# A nanobody against a Halobacteriovorax PqqD family protein

The starting design was a 114-residue nanobody that sat across the helices and terminal loops of its target, a PqqD family protein from Halobacteriovorax. The structures and binding effects described here, however believable, were all computed and not measured.

Target sequence: MSTFENIKIKFQEEIVSRKNENGSVILMKMDNSDVFFKVDGIAAEIYKELEKGKPLSEIFTSLTEKFPGKEDQITNDINSLLKKMRDYNLLCA

Starting nanobody, numbered sequentially along the chain: QVQLVETGGGLVQPGGSLRLSCTASGFTVILSDMTWYRQAPGKQRELVAVIRFLQTDANYTDSVRGRFTISRDNTKNMVYLQMNSLKPEDTAVYYCNVDGSSSWGQGTQVTVSS

In silico complex, binder last:
């Protein structure tokens, strides 16, 4: 089973995303903070699944099934994306 | 403001158990890397246990593996260290820490003595 908690990550309501044709996502915060950044690759897939409300442990499991042998990379990408979103105040407590 | 308050220490006989608590305010423990450290007299502070950001797995220093368990209570925003089969060499002040920060609480004294 996943090393990640079985929780749904909630986003601040001010988040706006734009999904590009190449699979990447632009994240913005709709307030006066000027938060803006691009997520691509596995991080974009992680974000799209989080946006659908999928529990974190299920996202980890589905990604490890889709990309066998990449468990360490997937772990690092989840942590990096979510720590970045936390640091930009995009996550709900 | 980030605050950490360690409680639950005390005097216990070898082979006994204690449960340490870390009460966190100003941040969310499930959204943080949470670590227990300890410092014995005349020694450097050493890592004891870690439970990582959004993960259920924990890692331990070898001397406590199988005896100590780190856990989180996300409802109470607390971290615990369950210490079983205590030995005199576990005598130390125990500190919790968030994200490897330089901020420390007062710690809680654990003394294992017959």
């Amino acid at each position: 089973m996943s090393t990640f908690e079985n929780i749904k990550i909630k986003f601040q309501e001010e988040i706006v995303s734009r999904k590009n044709e190449n699979g990447s996502v632009i994240l913005m915060k709709m307030d006066n903070s000027d938060v803006f950044f691009k997520v691509d690759g596995i991080a974009a897939e992680i974000y799209k699944e989080l946006e659908k409300g999928k529990p974190l442990s299920e996202i980890f499991t589905s990604l490890t099934e889709k990309f066998p042998g990449k468990e360490d990379q997937i772990t690092n990408d989840i942590n990096s994306l979510l720590k970045k979103m936390r640091d930009y105040n995009l996550l709900c407590a | 403001q980030v605050q950490l308050v360690e409680t639950g220490g005390g005097l216990v006989q070898p082979g006994g158990s204690l449960r340490l608590s870390c009460t966190a305010s100003g941040f969310t423990v499930i959204l943080s890397d949470m670590t227990w450290y300890r410092q014995a007299p005349g020694k450097q502070r050493e890592l004891v246990a870690v439970i990582r950001f959004l993960q259920t797995d924990a890692n331990y220093t070898d001397s406590v593996r199988g005896r100590f368990t780190i856990s989180r209570d996300n409802t109470k925003n607390m971290v615990y260290l369950q210490m079983n089969s205590l030995k005199p060499e576990d005598t130390a002040v125990y500190y919790c820490n968030v994200d490897g920060s330089s901020s420390w609480g007062q710690g809680t004294q654990v003394t294992v003595s017959s």

In CDR2, the binder's Phe53 lay against target Asn79, Leu82, Lys83 and Arg86, and its Leu54 against target Ile9, Leu56 and Leu82. Binder residues 54 to 57 followed the target's N-terminal loop, with backbone hydrogen bonds to Glu5 and Thr3. In CDR1, Ile30 touched target Glu5 and Leu31 hydrogen-bonded through its backbone to target Arg86. Salt bridges joined binder Asp33, Arg72 and Asp99 to target Lys83, Glu5 and Arg86, respectively.

Each trial altered the best design so far, called the template, and was compared with it.

## 1. L31R

With L31R, predicted affinity for the target fell sharply. The binder's Leu31 had held target Arg86 by a backbone hydrogen bond, but the variant could not be placed reliably. A positive side chain so close to Arg86 may have been repelled. The change was dropped.

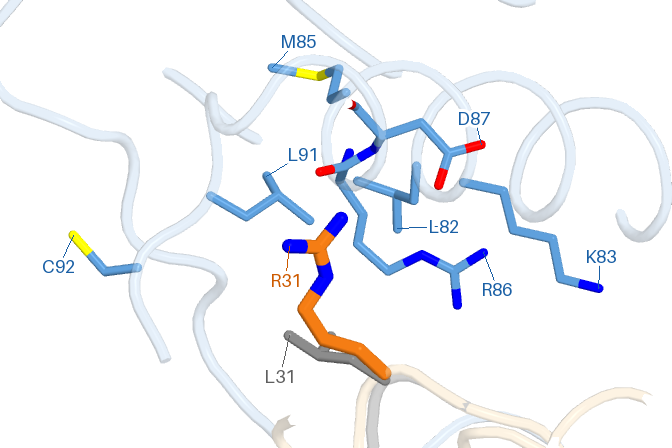
L31R overlaid on the template's pose near target Arg86, Leu91 and Cys92, with the old side chain gray, the new one orange and target residues blue. The close-ups each come from a single predicted structure, whose polar contacts are dashed; the text counts only contacts that most of the models share.

## 2. Q55P

Introducing Q55P brought a steep decline in predicted binding. The binder's Gln55 had rested on target Phe4, whereas the proline variant had no dependable pose. Proline restricts the backbone, and here it may have distorted a stretch whose neighbouring residues hydrogen-bonded to the target's main chain. Glutamine stayed.

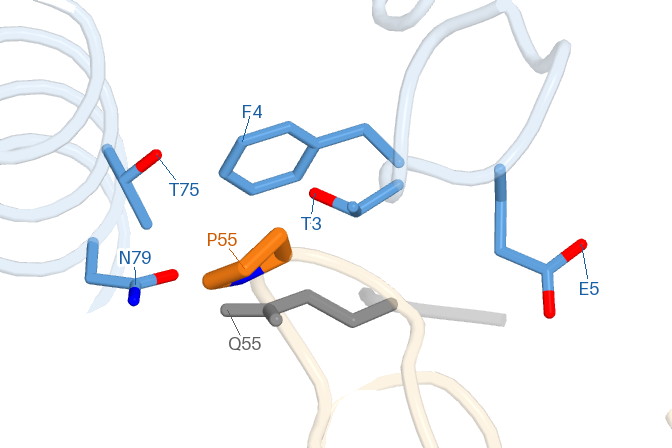
Q55P overlaid on the template's pose beside target Thr3, Phe4 and Asn79.

## 3. L31T

L31T rendered the binder less sticky toward the target in the model. No trustworthy pose emerged, so the fate of the backbone bond to target Arg86 was unknown. Threonine is uncharged but shorter and more polar than leucine, and it perhaps suited the surface near target Leu91 less well. It was not kept.

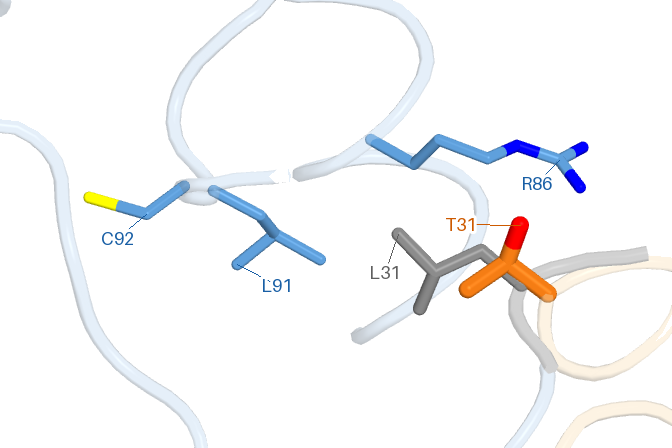
L31T with target Arg86, Leu91 and Cys92.

## 4. I30F and F53G

Once I30F and F53G were made, the binder was predicted to hold the target far more loosely. Its Ile30 had touched target Glu5 and its Phe53 had covered the helix from Asn79 to Arg86; the variant's position was uncertain. Glycine removed a broad packing surface, while phenylalanine at 30 added bulk, and either could have been responsible. Both were discarded.

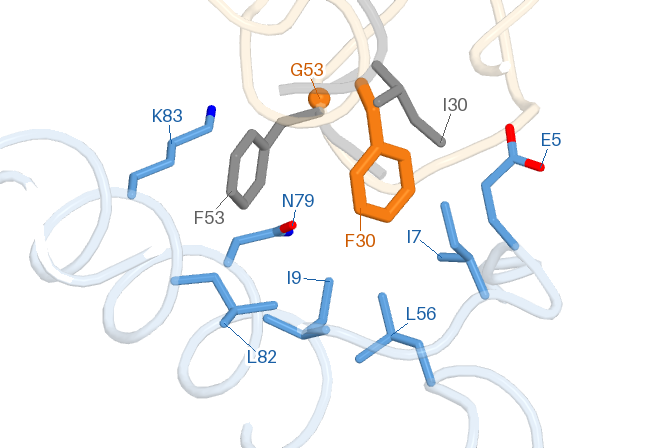
I30F and F53G with target Glu5, Ile7, Asn79, Leu82 and Lys83.

## 5. S32G and L54V

With S32G and L54V, expected affinity dropped a long way. The binder's Ser32 had only grazed target Arg86, but its Leu54 had reached Ile9, Leu56 and Leu82. No reliable complex was obtained. Valine may have been too short for that hydrophobic patch, or glycine may have loosened CDR1. The template stood.

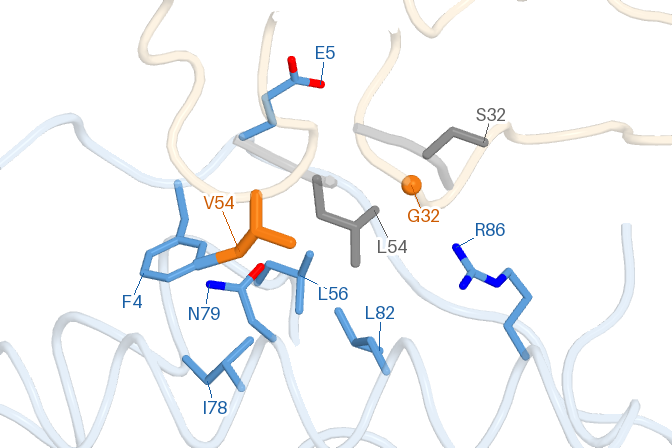
S32G and L54V with target Leu56, Leu82 and Arg86.

## 6. T56E

Introducing T56E gave a decline in modelled binding. The binder's Thr56 had hydrogen-bonded to the backbone of target Thr3 and leaned on Glu5, while the variant found no convincing pose. Glutamate lacks threonine's hydroxyl and would bring a negative charge near Glu5, both plausible costs. Threonine was retained.

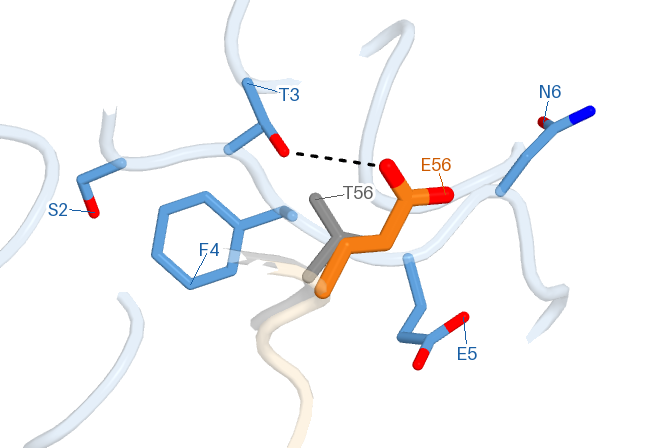
T56E beside target Thr3, Phe4 and Glu5.

## 7. I30H and L54N

I30H with L54N left the binder much less sticky by prediction. The former contacts, Ile30 with target Glu5 and Leu54 with the hydrophobic patch, could not be traced in the poorly defined complex. Asparagine is close to leucine in size, but its amide would find few partners among target leucines. Histidine's share of the loss could not be separated, and neither change was kept.

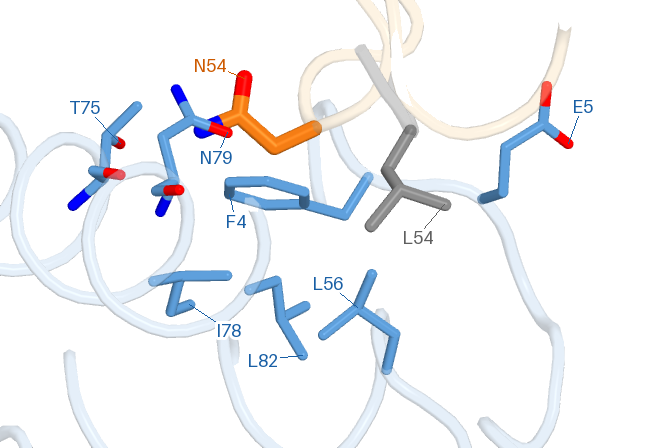
L54N overlaid on the template's pose near target Phe4, Leu56 and Leu82.

## 8. L31F and Q55P

Once L31F and Q55P were combined, the binder was expected to bind much more weakly. No credible pose showed what became of the contacts with target Arg86 and Phe4. Q55P had done comparable harm alone, so the trial said little about phenylalanine at 31. The pair was set aside.

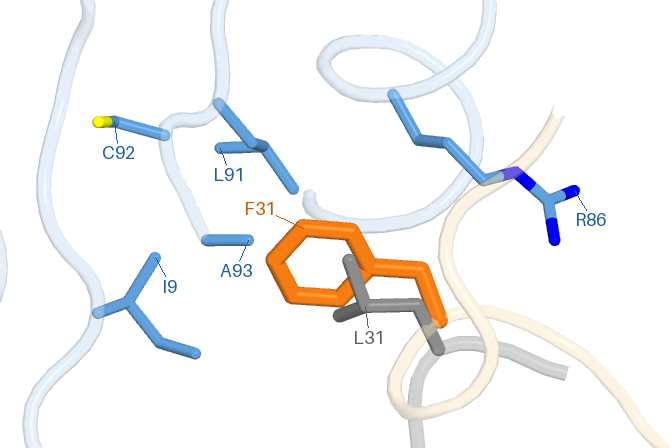
L31F with target Ile9, Arg86 and Leu91.

## 9. S32Y

With S32Y, predicted affinity increased. Where the binder's serine had scarcely reached target Arg86, tyrosine packed against it, and binder Leu31 now did so too. An aromatic ring can lie along arginine's chain and flat, charged tip, which probably explained the gain.

The binder meanwhile lost the salt bridges from Asp33 to target Lys83 and from Asp99 to target Arg86, along with Phe53's contact with Arg86. The new packing apparently outweighed them, and this variant became the template.

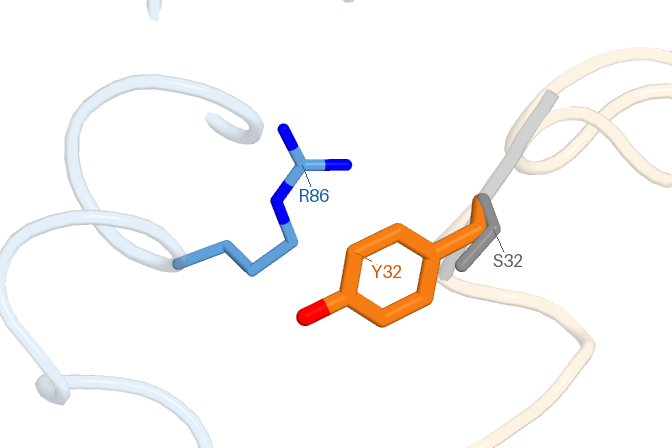
S32Y beside target Arg86.

## 10. I30P

Introducing I30P produced a large decline in computed binding. In the new template, the binder's Ile30 lay on target Glu5 and Ile7. Proline kept no stable contact, and neighbouring Leu31 stopped packing on target Arg86, suggesting that the ring both shortened the reach and disturbed the loop. The change was dropped.

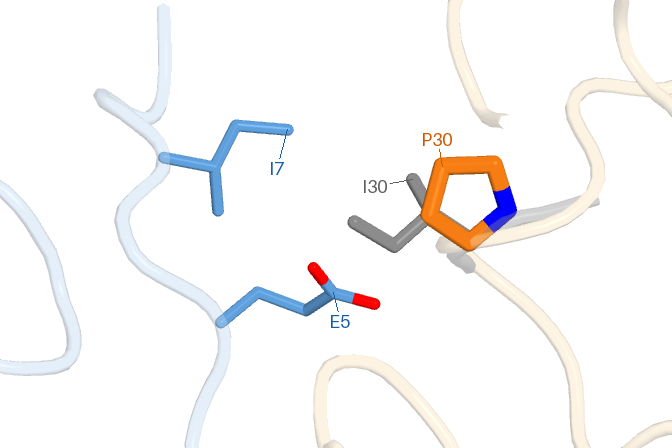
I30P with target Glu5 and Ile7.

## 11. I30R

I30R made the binder less sticky in the prediction. Arginine might have paired with target Glu5, but it merely brushed Ile7, giving up isoleucine's packing on both. The salt bridge from binder Asp33 to target Lys83 returned without making good the loss. Compact hydrophobic contact seemed to matter more here than charge, and isoleucine stayed.

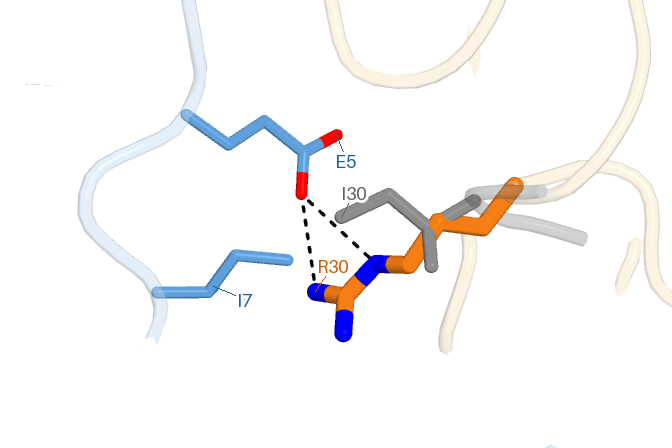
I30R near target Glu5 and Ile7.

## 12. T28W and Q55H

Once T28W and Q55H were introduced, the binder was predicted to bind more tightly. Its Thr28 had hardly met target Ala93, whereas the broad tryptophan ring covered Cys92 and Ala93. Its Gln55 had only rested on target Phe4; histidine packed on Thr3 and Phe4 and hydrogen-bonded to Thr3 and Asn79, linking loop to helix.

Binder Leu31 also gained contact with target Leu91, and framework Asn74 with target Ile7. The credit could not be divided between the changes, and both entered the template.

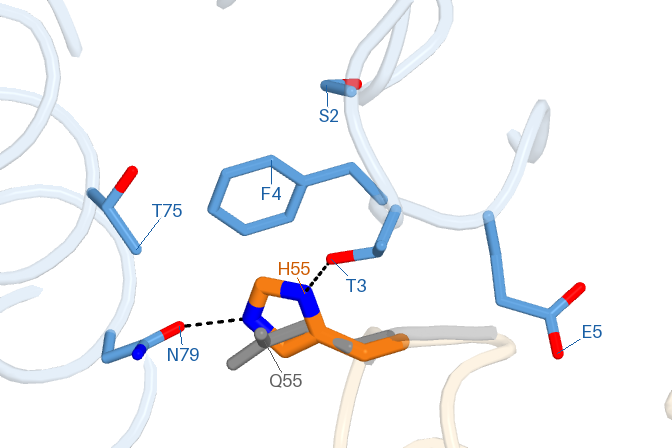
Q55H with target Thr3, Phe4 and Asn79.

## 13. H55P and T56P

With H55P and T56P, modelled affinity fell steeply. The binder's His55 had bonded to target Thr3 and Asn79, and its Thr56 to the backbone of Thr3; the variant had no well-defined pose. Prolines offer neither polar side chains nor backbone amide hydrogens, so they probably could not sustain this network. Neither was adopted.

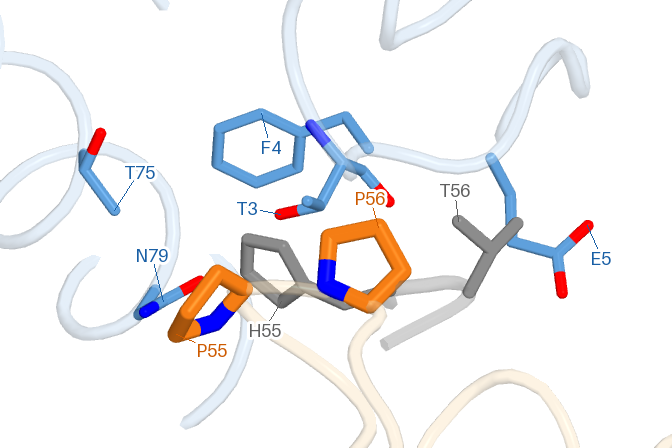
H55P and T56P overlaid on the template's pose beside target Thr3, Glu5 and Asn79.

## 14. Y32F

Introducing Y32F gave no real shift in predicted binding. Phenylalanine packed on target Arg86 as tyrosine had, implying that the ring did the work and the hydroxyl added little. The template kept tyrosine.

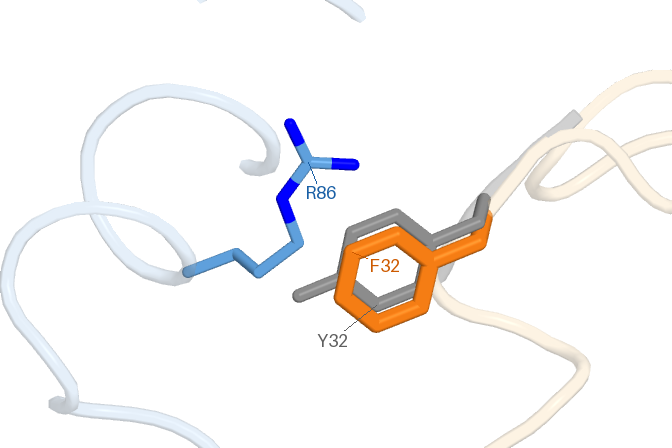
Y32F beside target Arg86.

## 15. L54W and D57T

L54W with D57T rendered the binder far less sticky in the model. Tryptophan kept the backbone bond to target Glu5 and the contacts with Leu56 and Leu82, and exchanged Phe4 for Ile7 and Ile9. Threonine still touched target Thr3 but lacked aspartate's hydrogen bond to it, and binder Ile30 lost target Ile7.

Tryptophan may have crowded the site, though the contacts did not fully explain so large a loss or show which change caused it. Both were discarded.

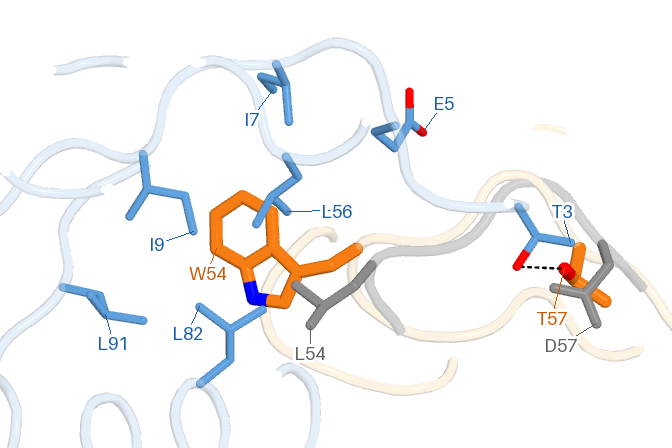
L54W and D57T with target Thr3, Ile7, Ile9, Leu56 and Leu82.

## 16. W28T and L31F

Once W28T and L31F were made, the binder was expected to bind more loosely. Threonine touched target Ala93 but not Cys92, while phenylalanine kept leucine's contacts with target Arg86 and Leu91. Elsewhere, binder Leu54 lost target Phe4, and binder Asn74 its packing on target Ile7. Reduced cover at position 28 was a plausible cause, but phenylalanine's bulk could also have shifted the fit. The template was unchanged.

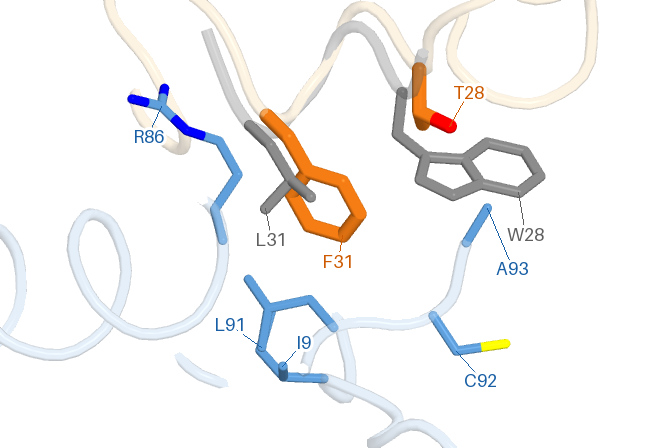
W28T and L31F with target Arg86, Leu91, Cys92 and Ala93.

## The resulting design

The best design was that of trial 12, carrying T28W, S32Y and Q55H. It was predicted to bind far better than the start, with moderate confidence in the modelled interface.

Final sequence: QVQLVETGGGLVQPGGSLRLSCTASGFWVILYDMTWYRQAPGKQRELVAVIRFLHTDANYTDSVRGRFTISRDNTKNMVYLQMNSLKPEDTAVYYCNVDGSSSWGQGTQVTVSS

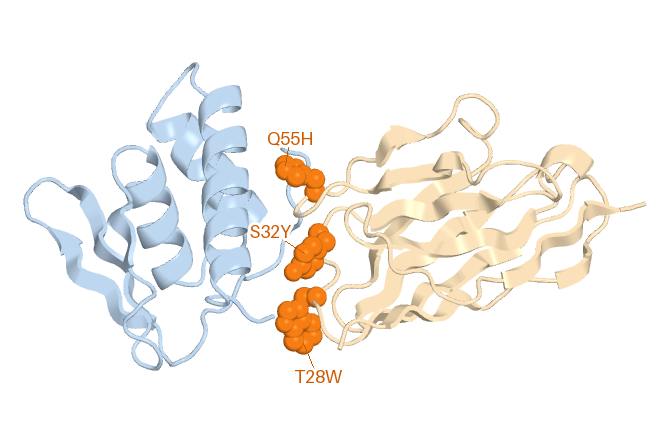
The whole final complex, with the target pale blue, the binder pale orange and the side chains that differ from the start as orange spheres.

## What the target wanted

In the binder's CDR1, the predictions favored an aromatic ring at 32 against target Arg86, with tyrosine and phenylalanine about equal, and aliphatic side chains at 30 and 31, near target Ile7 and Leu91. Tryptophan at 28, over the target's C-terminus, and histidine at 55, between target Thr3 and Asn79, were favored as a pair.

In CDR2, the best models kept Phe53 on the target helix, Leu54 against target Phe4, Leu56 and Leu82, and Thr56 and Asp57 hydrogen-bonded to target Thr3, although positions 53, 54 and 57 were only varied alongside other changes. Framework Arg72 and Asn74 supplied polar partners for target Glu5.

The predictions argued against proline at 30 or 55, arginine at 30 or 31, threonine at 31 and glutamate at 56, and every variant that replaced Leu54 fared badly. They favored close packing and intact backbone pairing with the target's N-terminal loop, even at the cost of salt bridges to its Lys83 and Arg86.